The target was a bacterial ferredoxin.

Target sequence: MPRIPYIETSECMACGTCEVLVPEVFRLDPDKGYAEVINPHGAPEDKIQEAIDSCPAECIHWVEE

Starting nanobody, numbered sequentially along the chain: EVQLLESGGGEVQPGGSLRLSCAASGFTFSRYVMSWYRQAPGKQREWVSTIASYGVTIYAESVKGRFTISRDNAKNTLYLQMSSLRAEDTAVYYCATKLSARFSSDSEPPKRYWGQGTLVTVKP

Modelled complex:
Amino acid sequence: MPRIPYIETSECMACGTCEVLVPEVFRLDPDKGYAEVINPHGAPEDKIQEAIDSCPAECIHWVEE
Amino acid sequence: EVQLLESGGGEVQPGGSLRLSCAASGFTFSRYVMSWYRQAPGKQREWVSTIASYGVTIYAESVKGRFTISRDNAKNTLYLQMSSLRAEDTAVYYCATKLSARFSSDSEPPKRYWGQGTLVTVKP
């Protein structure tokens, strides 16, 4: 089964790293104060993994679709 | 064995500049995201900046415009060029990476690795 990124929004610190690194998958909405997954298949998994690894709040995880 | 060794810290006047280095070994440096964190006395460790394996950079708001992160994949070295330093930048600075499980070890949890730190003191 393919896996997709999931954001635990209650833990997101709104740092913007995921959006900057992989803008085709993640979007930070400043009004909400947390990031969202706008296109879960929008980039190769290794690129998404780097966004996951860079998150200072460690709020992004893989889940199975 | 994964090792991260920071250097380049020291004392500096306000408005001054320093360049920090982090020598990395024990993993394929060019394939992984690298970050700088810092910890001031009496405070929690805070994220400073990140550079992706493909070169995209991002900065904490408190350092944006003053700090520049870079990497030299041929030398397995991460850098932080700091300028316009302020007293509030005084901290121990840490190099960090998070190594995802190898392809055969997806069941193993990913692990964040830290260096020993290098002290930056900005005189009052």
């Amino acid at each position: 089964m393919p896996r997709i990124p999931y954001i635990e929004t209650s833990e997101c610190m709104a740092c913007g790293t995921c959006e900057v690194l992989v803008p085709e998958v993640f979007r930070l909405d400043p009004d909400k104060g947390y990031a969202e997954v706008i296109n879960p298949h929008g980039a190769p998994e290794d690129k998404i993994q780097e966004a996951i690894d860079s998150c200072p709040a460690e709020c992004i995880h893989w889940v199975e679709e | 064995e994964v090792q991260l060794l920071e250097s380049g810290g020291g004392e500096v006047q306000p408005g001054g500049s320093l360049r920090l280095s982090c020598a990395a070994s024990g993993f394929t440096f060019s394939r992984y995201v690298m970050s700088w964190y810092r910890q001031a006395p009496g405070k929690q460790r805070e994220w400073v900046s990140t550079i992706a394996s493909y070169g995209v950079t991002i900065y904490a708001e408190s350092v944006k415009g003053r700090f520049t992160i870079s990497r030299d994949n041929a030398k397995n070295t991460l850098y932080l060029q700091m300028s316009s330093l302020r007293a509030e930048d005084t901290a121990v600075y840490y190099c960090a990476t998070k190594l995802s499980a190898r392809f055969s070890s997806d069941s193993e949890p990913p692990k964040r690795y830290w260096g020993q730190g290098t002290l930056v003191t900005v005189k009052p």

Every structure and outcome here was computed, and none was measured at the bench.

## Design 1: positions 53 and 57

Let's begin with the starting nanobody as our template, meaning the best design so far. Changing serine 53 to methionine and threonine 57 to arginine, both in CDR2, was predicted to weaken binding.

Ser53 had hydrogen-bonded to target Glu50 through both backbone and side chain, while Thr57 only grazed target Val20. Methionine lacks serine's hydroxyl, which may have mattered, but the variant could not be placed reliably on the target.

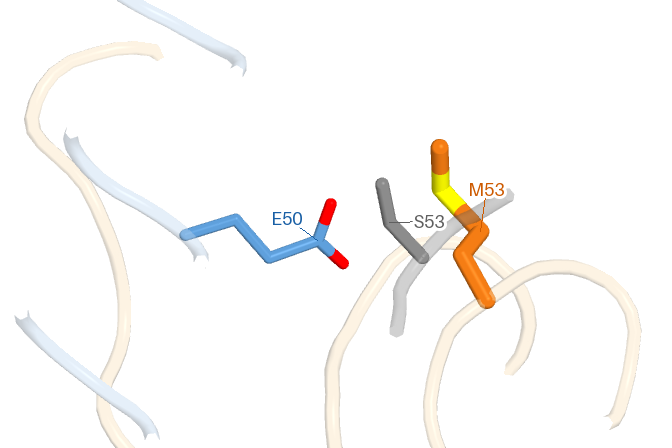
Serine 53 to methionine beside target Glu50, with the old side chain in gray, the new one in orange and the target in blue. Throughout, dashed lines are the polar contacts of just the one model drawn; a bond that most other predictions lack is treated as absent in the text.

## Design 2: position 58

A single CDR2 mutation, isoleucine 58 to glutamine, ranked far higher, and this design became the template.

Isoleucine had rested against target Gly16, Thr17 and Val20. Glutamine kept the last two contacts and added a hydrogen bond to the backbone of target Cys15. An amide can satisfy an exposed backbone group as a hydrocarbon cannot, which probably explained the gain. Packing also shifted elsewhere: binder Thr50 replaced Trp47 against target Thr17, binder Ala52 met target Leu21, and binder Ser100 stopped packing against target Gln49.

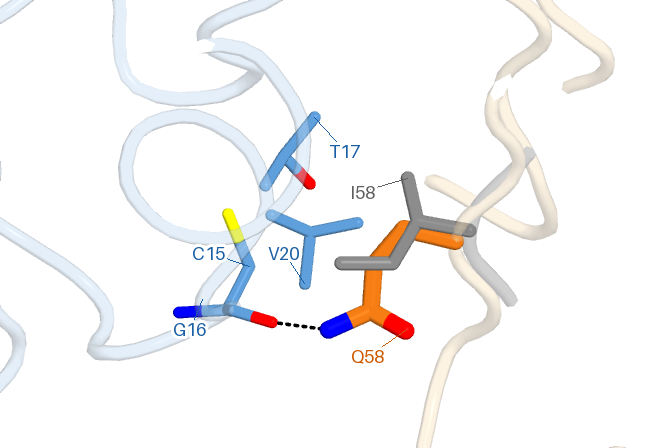
Isoleucine 58 to glutamine, with target Cys15, Gly16, Thr17 and Val20.

## Design 3: position 33

Next came valine 33 to isoleucine in CDR1, and the predicted effect was strongly negative.

Valine had sat against Glu50, Asp53 and Ser54 on a target helix. One extra carbon may have crowded that spot in this template, but with no trustworthy pose for the variant, that remained a guess.

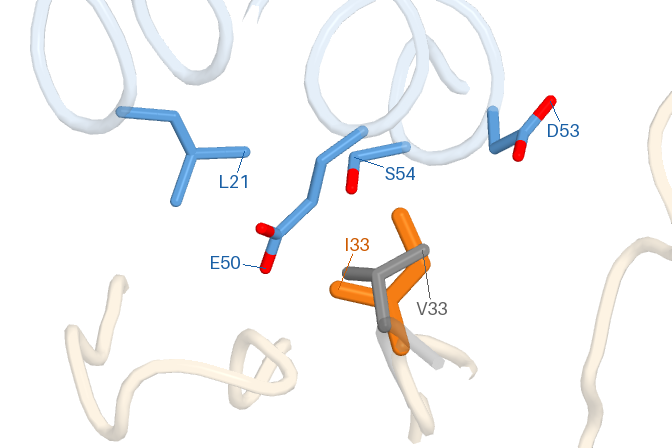
Valine 33 to isoleucine, with target Leu21, Glu50, Asp53 and Ser54.

## Design 4: positions 31 and 50

Arginine 31 to glutamine in CDR1, together with threonine 50 to valine in CDR2, was predicted to be beneficial. Both entered the template.

Position 31 only brushed target Glu50, before and after. At position 50, swapping a hydroxyl for a methyl moved the contact from target Thr17 to Ser54. Binder Ser100 regained its packing against target Gln49, while binder Tyr37 and Gln58 lost theirs against target Pro56 and Val20, respectively. A nonpolar group may have fitted better at position 50, although neither mutation was tested alone.

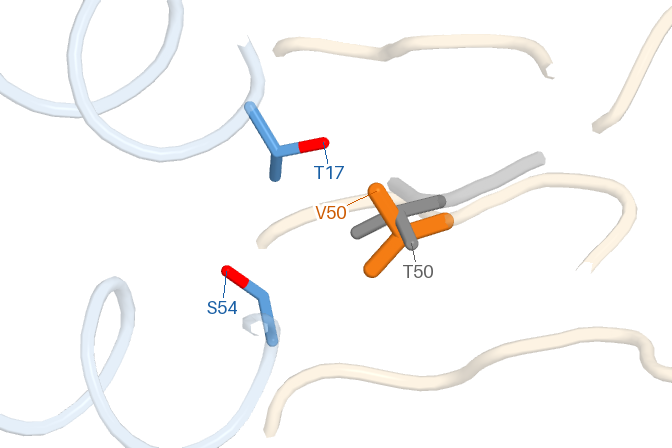
Threonine 50 to valine, with target Thr17 and Ser54.

## Design 5: positions 57 and 112

This design combined threonine 57 to tyrosine with arginine 112 to methionine in CDR3, and it ranked lower than the new template.

Position 57 stayed at the fringe, near target Val20. Arg112, however, had made a salt bridge with target Glu58 and hydrogen bonds to the backbone of target Asp53 and Cys55. Uncharged methionine held no lasting contact, so the loss of that network was the likelier cause.

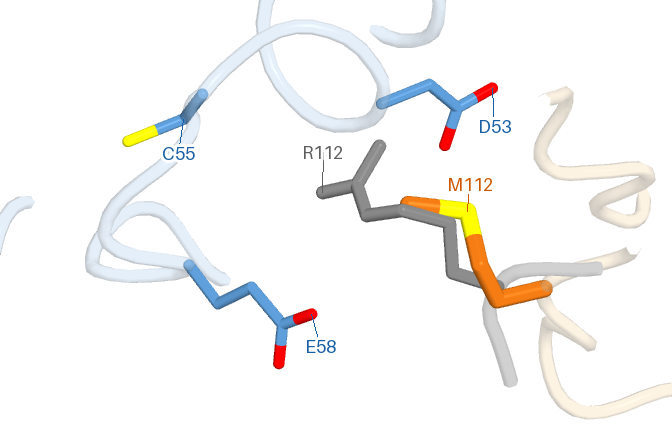
Arginine 112 to methionine, with target Asp53, Cys55 and Glu58.

## Design 6: position 58

Mutating glutamine 58 to valine was predicted to be deleterious, so glutamine stayed.

Valine lay against target Thr17 and Val20, and binder Trp47 also picked up Thr17, but the hydrogen bond to the target's Cys15 backbone disappeared. Notice that isoleucine and valine had now both ranked below glutamine. Nonpolar packing apparently could not replace that polar bond.

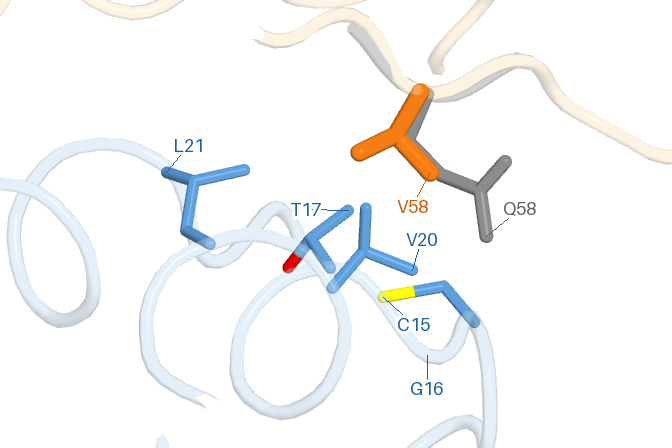
Glutamine 58 to valine, with target Cys15, Gly16, Thr17, Val20 and Leu21.

## Design 7: positions 52 and 53

Two CDR2 neighbours changed together, alanine 52 to leucine and serine 53 to tyrosine, and the pair was predicted to weaken binding greatly.

In the template, Ala52 touched target Leu21 and Ser53 bonded to target Glu50. The variant had no dependable binding arrangement. Both replacements were much larger, so I would suspect too little room between this loop and the target's helices.

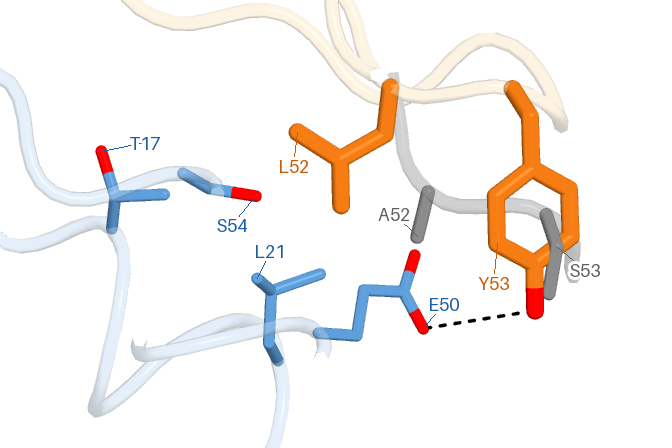
Alanine 52 to leucine and serine 53 to tyrosine, with target Thr17, Leu21, Glu50 and Ser54.

## Design 8: positions 98 and 100

In CDR3, lysine 98 to arginine plus serine 100 to tyrosine had a negative predicted effect.

Lys98 had leaned on target Asp53 and formed a salt bridge with target Glu58. Arginine kept the packing, moved the salt bridge to Asp53 and hydrogen-bonded to the backbone of target Ile52. Tyr100, like serine, lay against target Gln49. These contacts looked reasonable and did not explain the drop.

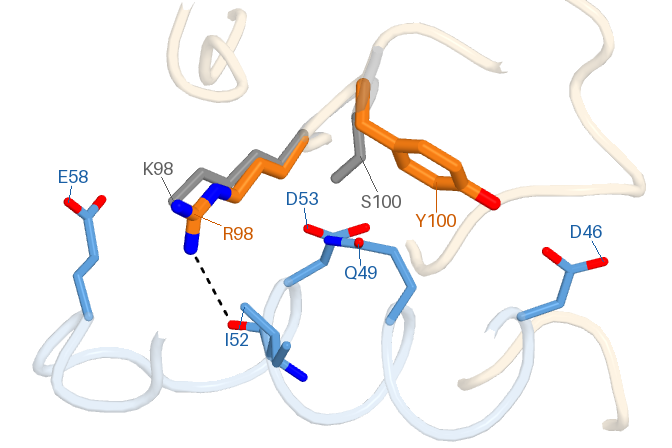
Lysine 98 to arginine and serine 100 to tyrosine, with target Asp46, Gln49, Ile52, Asp53 and Glu58.

## Design 9: positions 50 and 53

With valine 50 to threonine and serine 53 to asparagine, the design ranked far lower.

Val50 had contacted target Ser54, and Ser53 had bonded to target Glu50; the new pose was too uncertain to read. Asparagine can form hydrogen bonds, but perhaps not with serine's short reach. The return to threonine may also have contributed.

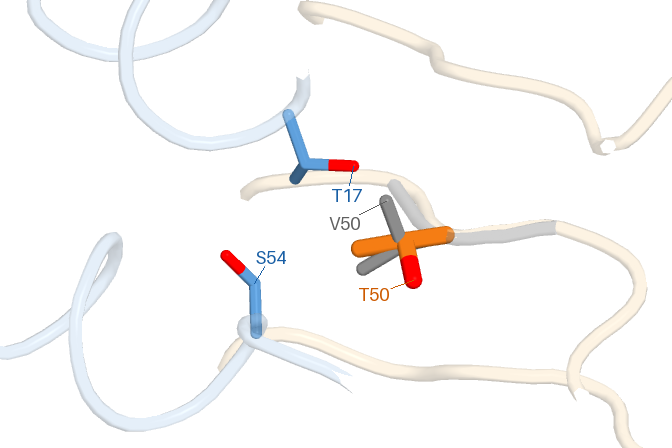
Valine 50 to threonine, laid onto the template's pose, with target Thr17 and Ser54.

## Design 10: positions 32 and 54

Tyrosine 32 to leucine in CDR1 and tyrosine 54 to lysine in CDR2 were together predicted to be highly deleterious.

Position 32 lost only a glancing contact with target Glu50. Tyr54 had done much more, hydrogen-bonding to the target's Leu21 backbone and lying against its Lys47 and Glu50, whereas lysine merely skimmed Glu50. Losing the ring and hydroxyl plausibly did most of the damage. Farther away, binder Lys98 switched its salt bridge from target Glu58 to Asp53, and binder Ser100 lost its packing against target Gln49.

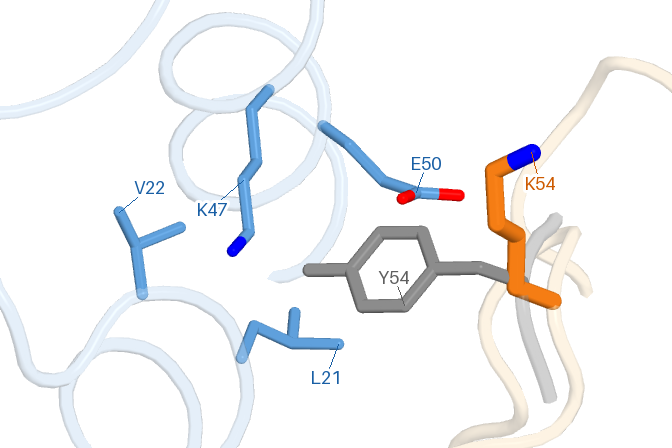
Tyrosine 54 to lysine, with target Leu21, Val22, Lys47 and Glu50.

## Design 11: positions 52 and 112

Alanine 52 to phenylalanine came with arginine 112 to isoleucine, and the predicted effect was large and negative.

No reliable complex emerged, so we can only reason from the template. A phenyl ring may not have fitted where alanine met target Leu21, and isoleucine could not supply arginine's salt bridge to target Glu58. Either or both could have been responsible.

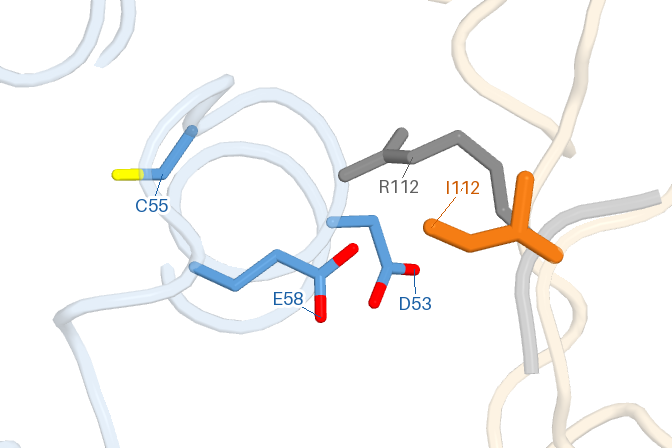
Arginine 112 to isoleucine, laid onto the template's pose, with target Asp53, Cys55 and Glu58.

## Design 12: positions 54 and 100

Changing tyrosine 54 to proline and serine 100 to threonine was predicted to weaken binding sharply.

The variant's placement was uncertain. Threonine was a modest change beside target Gln49, but proline removed the aromatic side chain that had engaged target Leu21, Lys47 and Glu50, and it may have distorted CDR2 as well. Both designs lacking Tyr54 fared badly, though each carried a second mutation.

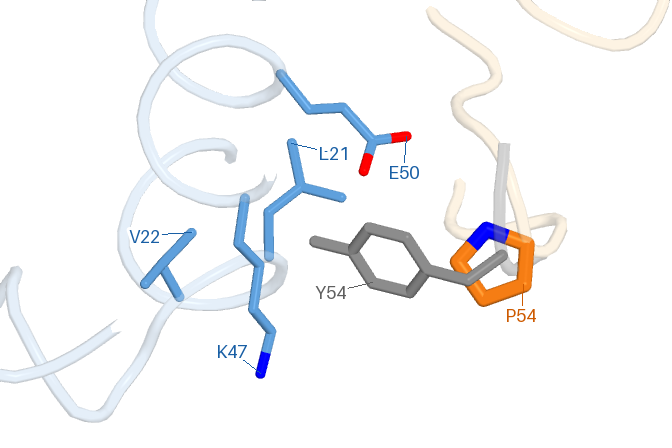
Tyrosine 54 to proline, with target Leu21, Val22, Lys47 and Glu50.

## Design 13: positions 33 and 110

Valine 33 to isoleucine, paired with proline 110 to arginine in CDR3, was predicted to strengthen binding. This design became the template.

Proline had made no persistent contact. Arginine reached target Gln49 and Asp53 and formed a salt bridge with the latter, bringing another positive charge to an acidic surface. Ile33 kept valine's contact with target Asp53 and traded Ser54 for Glu50, while binder Ser100 lost its packing against target Gln49.

Recall that Ile33 alone ranked far lower in design 3. It is tempting to credit Arg110, but the template had also acquired Gln31 and Val50 since then, so isoleucine may have fitted differently.

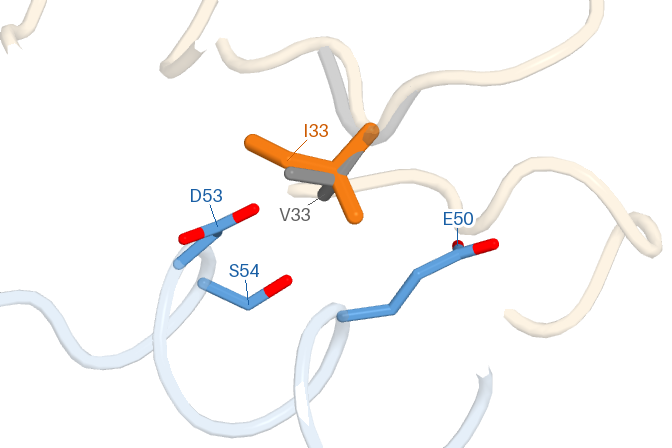
Valine 33 to isoleucine, with target Glu50, Asp53 and Ser54.

## Design 14: positions 53 and 112

The design carrying serine 53 to aspartate and arginine 112 to valine ranked far below the updated template.

Its contacts could not be assigned with confidence. Aspartate put a negative charge where serine had bonded to target Glu50, and valine removed the positive charge paired with target Glu58. Both changes probably made the binder a poorer match for this acidic face.

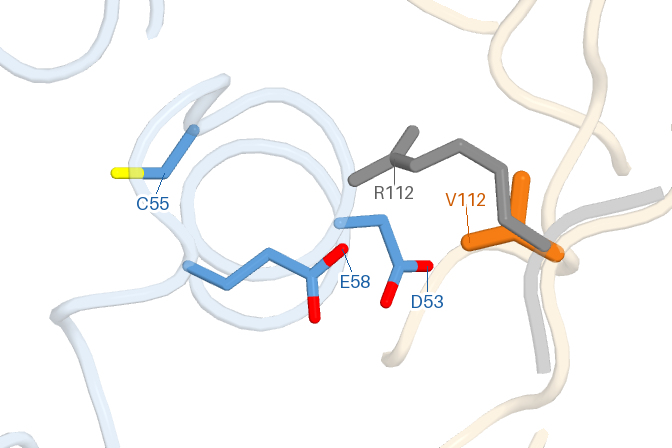
Arginine 112 to valine, laid onto the template's pose, with target Asp53, Cys55 and Glu58.

## Design 15: position 98

On its own, lysine 98 to tyrosine was predicted to be strongly deleterious.

Tyrosine still rested against target Asp53, but the salt bridge to target Glu58 was gone, suggesting that packing alone was not enough. Arginine in design 8 had kept the charge yet also lost Glu58, so where the charge sat may have mattered too.

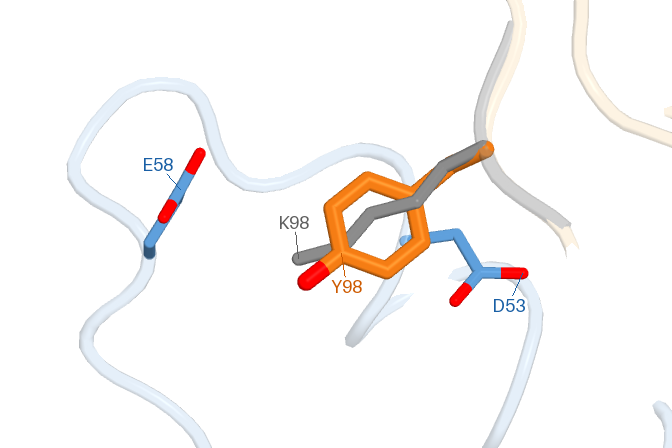
Lysine 98 to tyrosine, with target Asp53 and Glu58.

## Design 16: position 57

Threonine 57 to valine was predicted to be neutral, and the template kept its threonine.

Both side chains scarcely reached target Val20. They have nearly the same shape, and the hydroxyl had no bonding partner on the target, so there was presumably little to gain or lose.

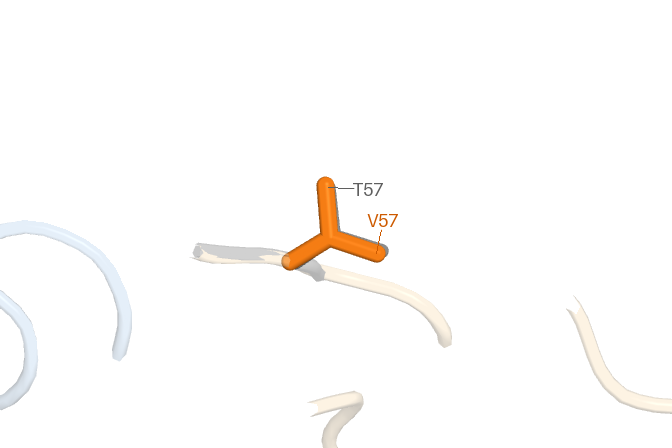
Threonine 57 to valine, with no target residue near enough to be drawn.

## Design 17: positions 50 and 58

Valine 50 to threonine together with glutamine 58 to valine ranked much lower.

Thr50 kept only a faint contact with target Ser54. Val58 sat against target Thr17 and Val20 but, as in design 6, offered no hydrogen bond to the Cys15 backbone. The larger drop here suggested an added cost at position 50, although the two designs came from different templates.

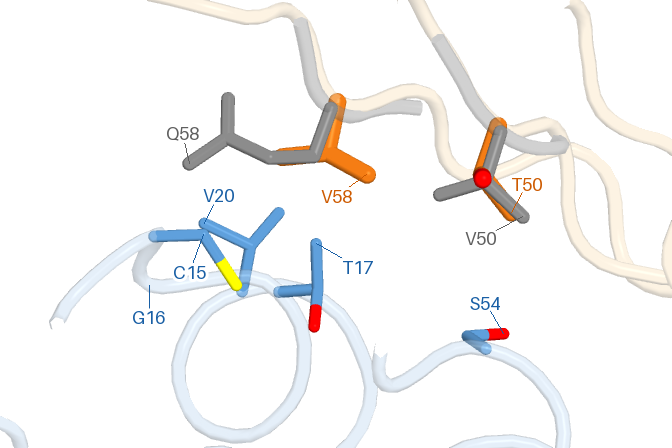
Glutamine 58 to valine and valine 50 to threonine, with target Cys15, Gly16, Thr17, Val20 and Ser54.

## What the predictions favored

The best overall was design 13, which ranked far higher than the start and had a confidently predicted interface. It carried arginine 31 to glutamine, valine 33 to isoleucine, threonine 50 to valine, isoleucine 58 to glutamine and proline 110 to arginine.

Final sequence: EVQLLESGGGEVQPGGSLRLSCAASGFTFSQYIMSWYRQAPGKQREWVSVIASYGVTQYAESVKGRFTISRDNAKNTLYLQMSSLRAEDTAVYYCATKLSARFSSDSEPRKRYWGQGTLVTVKP

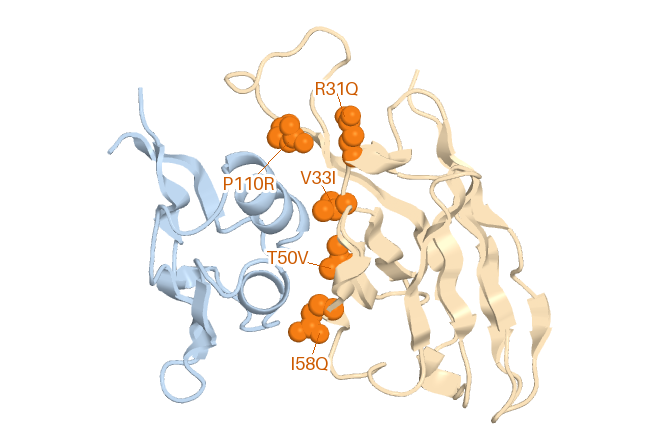
The whole final complex, with the target in pale blue, the binder in pale orange and the side chains that differ from the start as orange spheres.

So what did this ferredoxin want from a binder? The predictions favored well-placed positive charges in CDR3: Lys98 and Arg112 toward target Glu58, and Arg110 toward target Asp53. Binder Asp106 added a salt bridge with target Arg3, though it was never varied.

In CDR2, they favored side chains that could hydrogen-bond to the target's backbone, most clearly Gln58 at Cys15, and also the aromatic Tyr54 at Leu21. Small residues were preferred at 52 and 53, with serine bonding to target Glu50, although that evidence came from paired mutations. Around these, binder Ile33, framework Trp47, Val50 and Val56 supplied nonpolar packing, with Ile33 acceptable in only one of its two settings. Positions 31 and 57 hardly engaged the target.

The predictions argued against bulk at 52 or 53, an acid facing target Glu50, a purely nonpolar side chain at 58, and giving up either the ring at 54 or the positive charges at 98 and 112.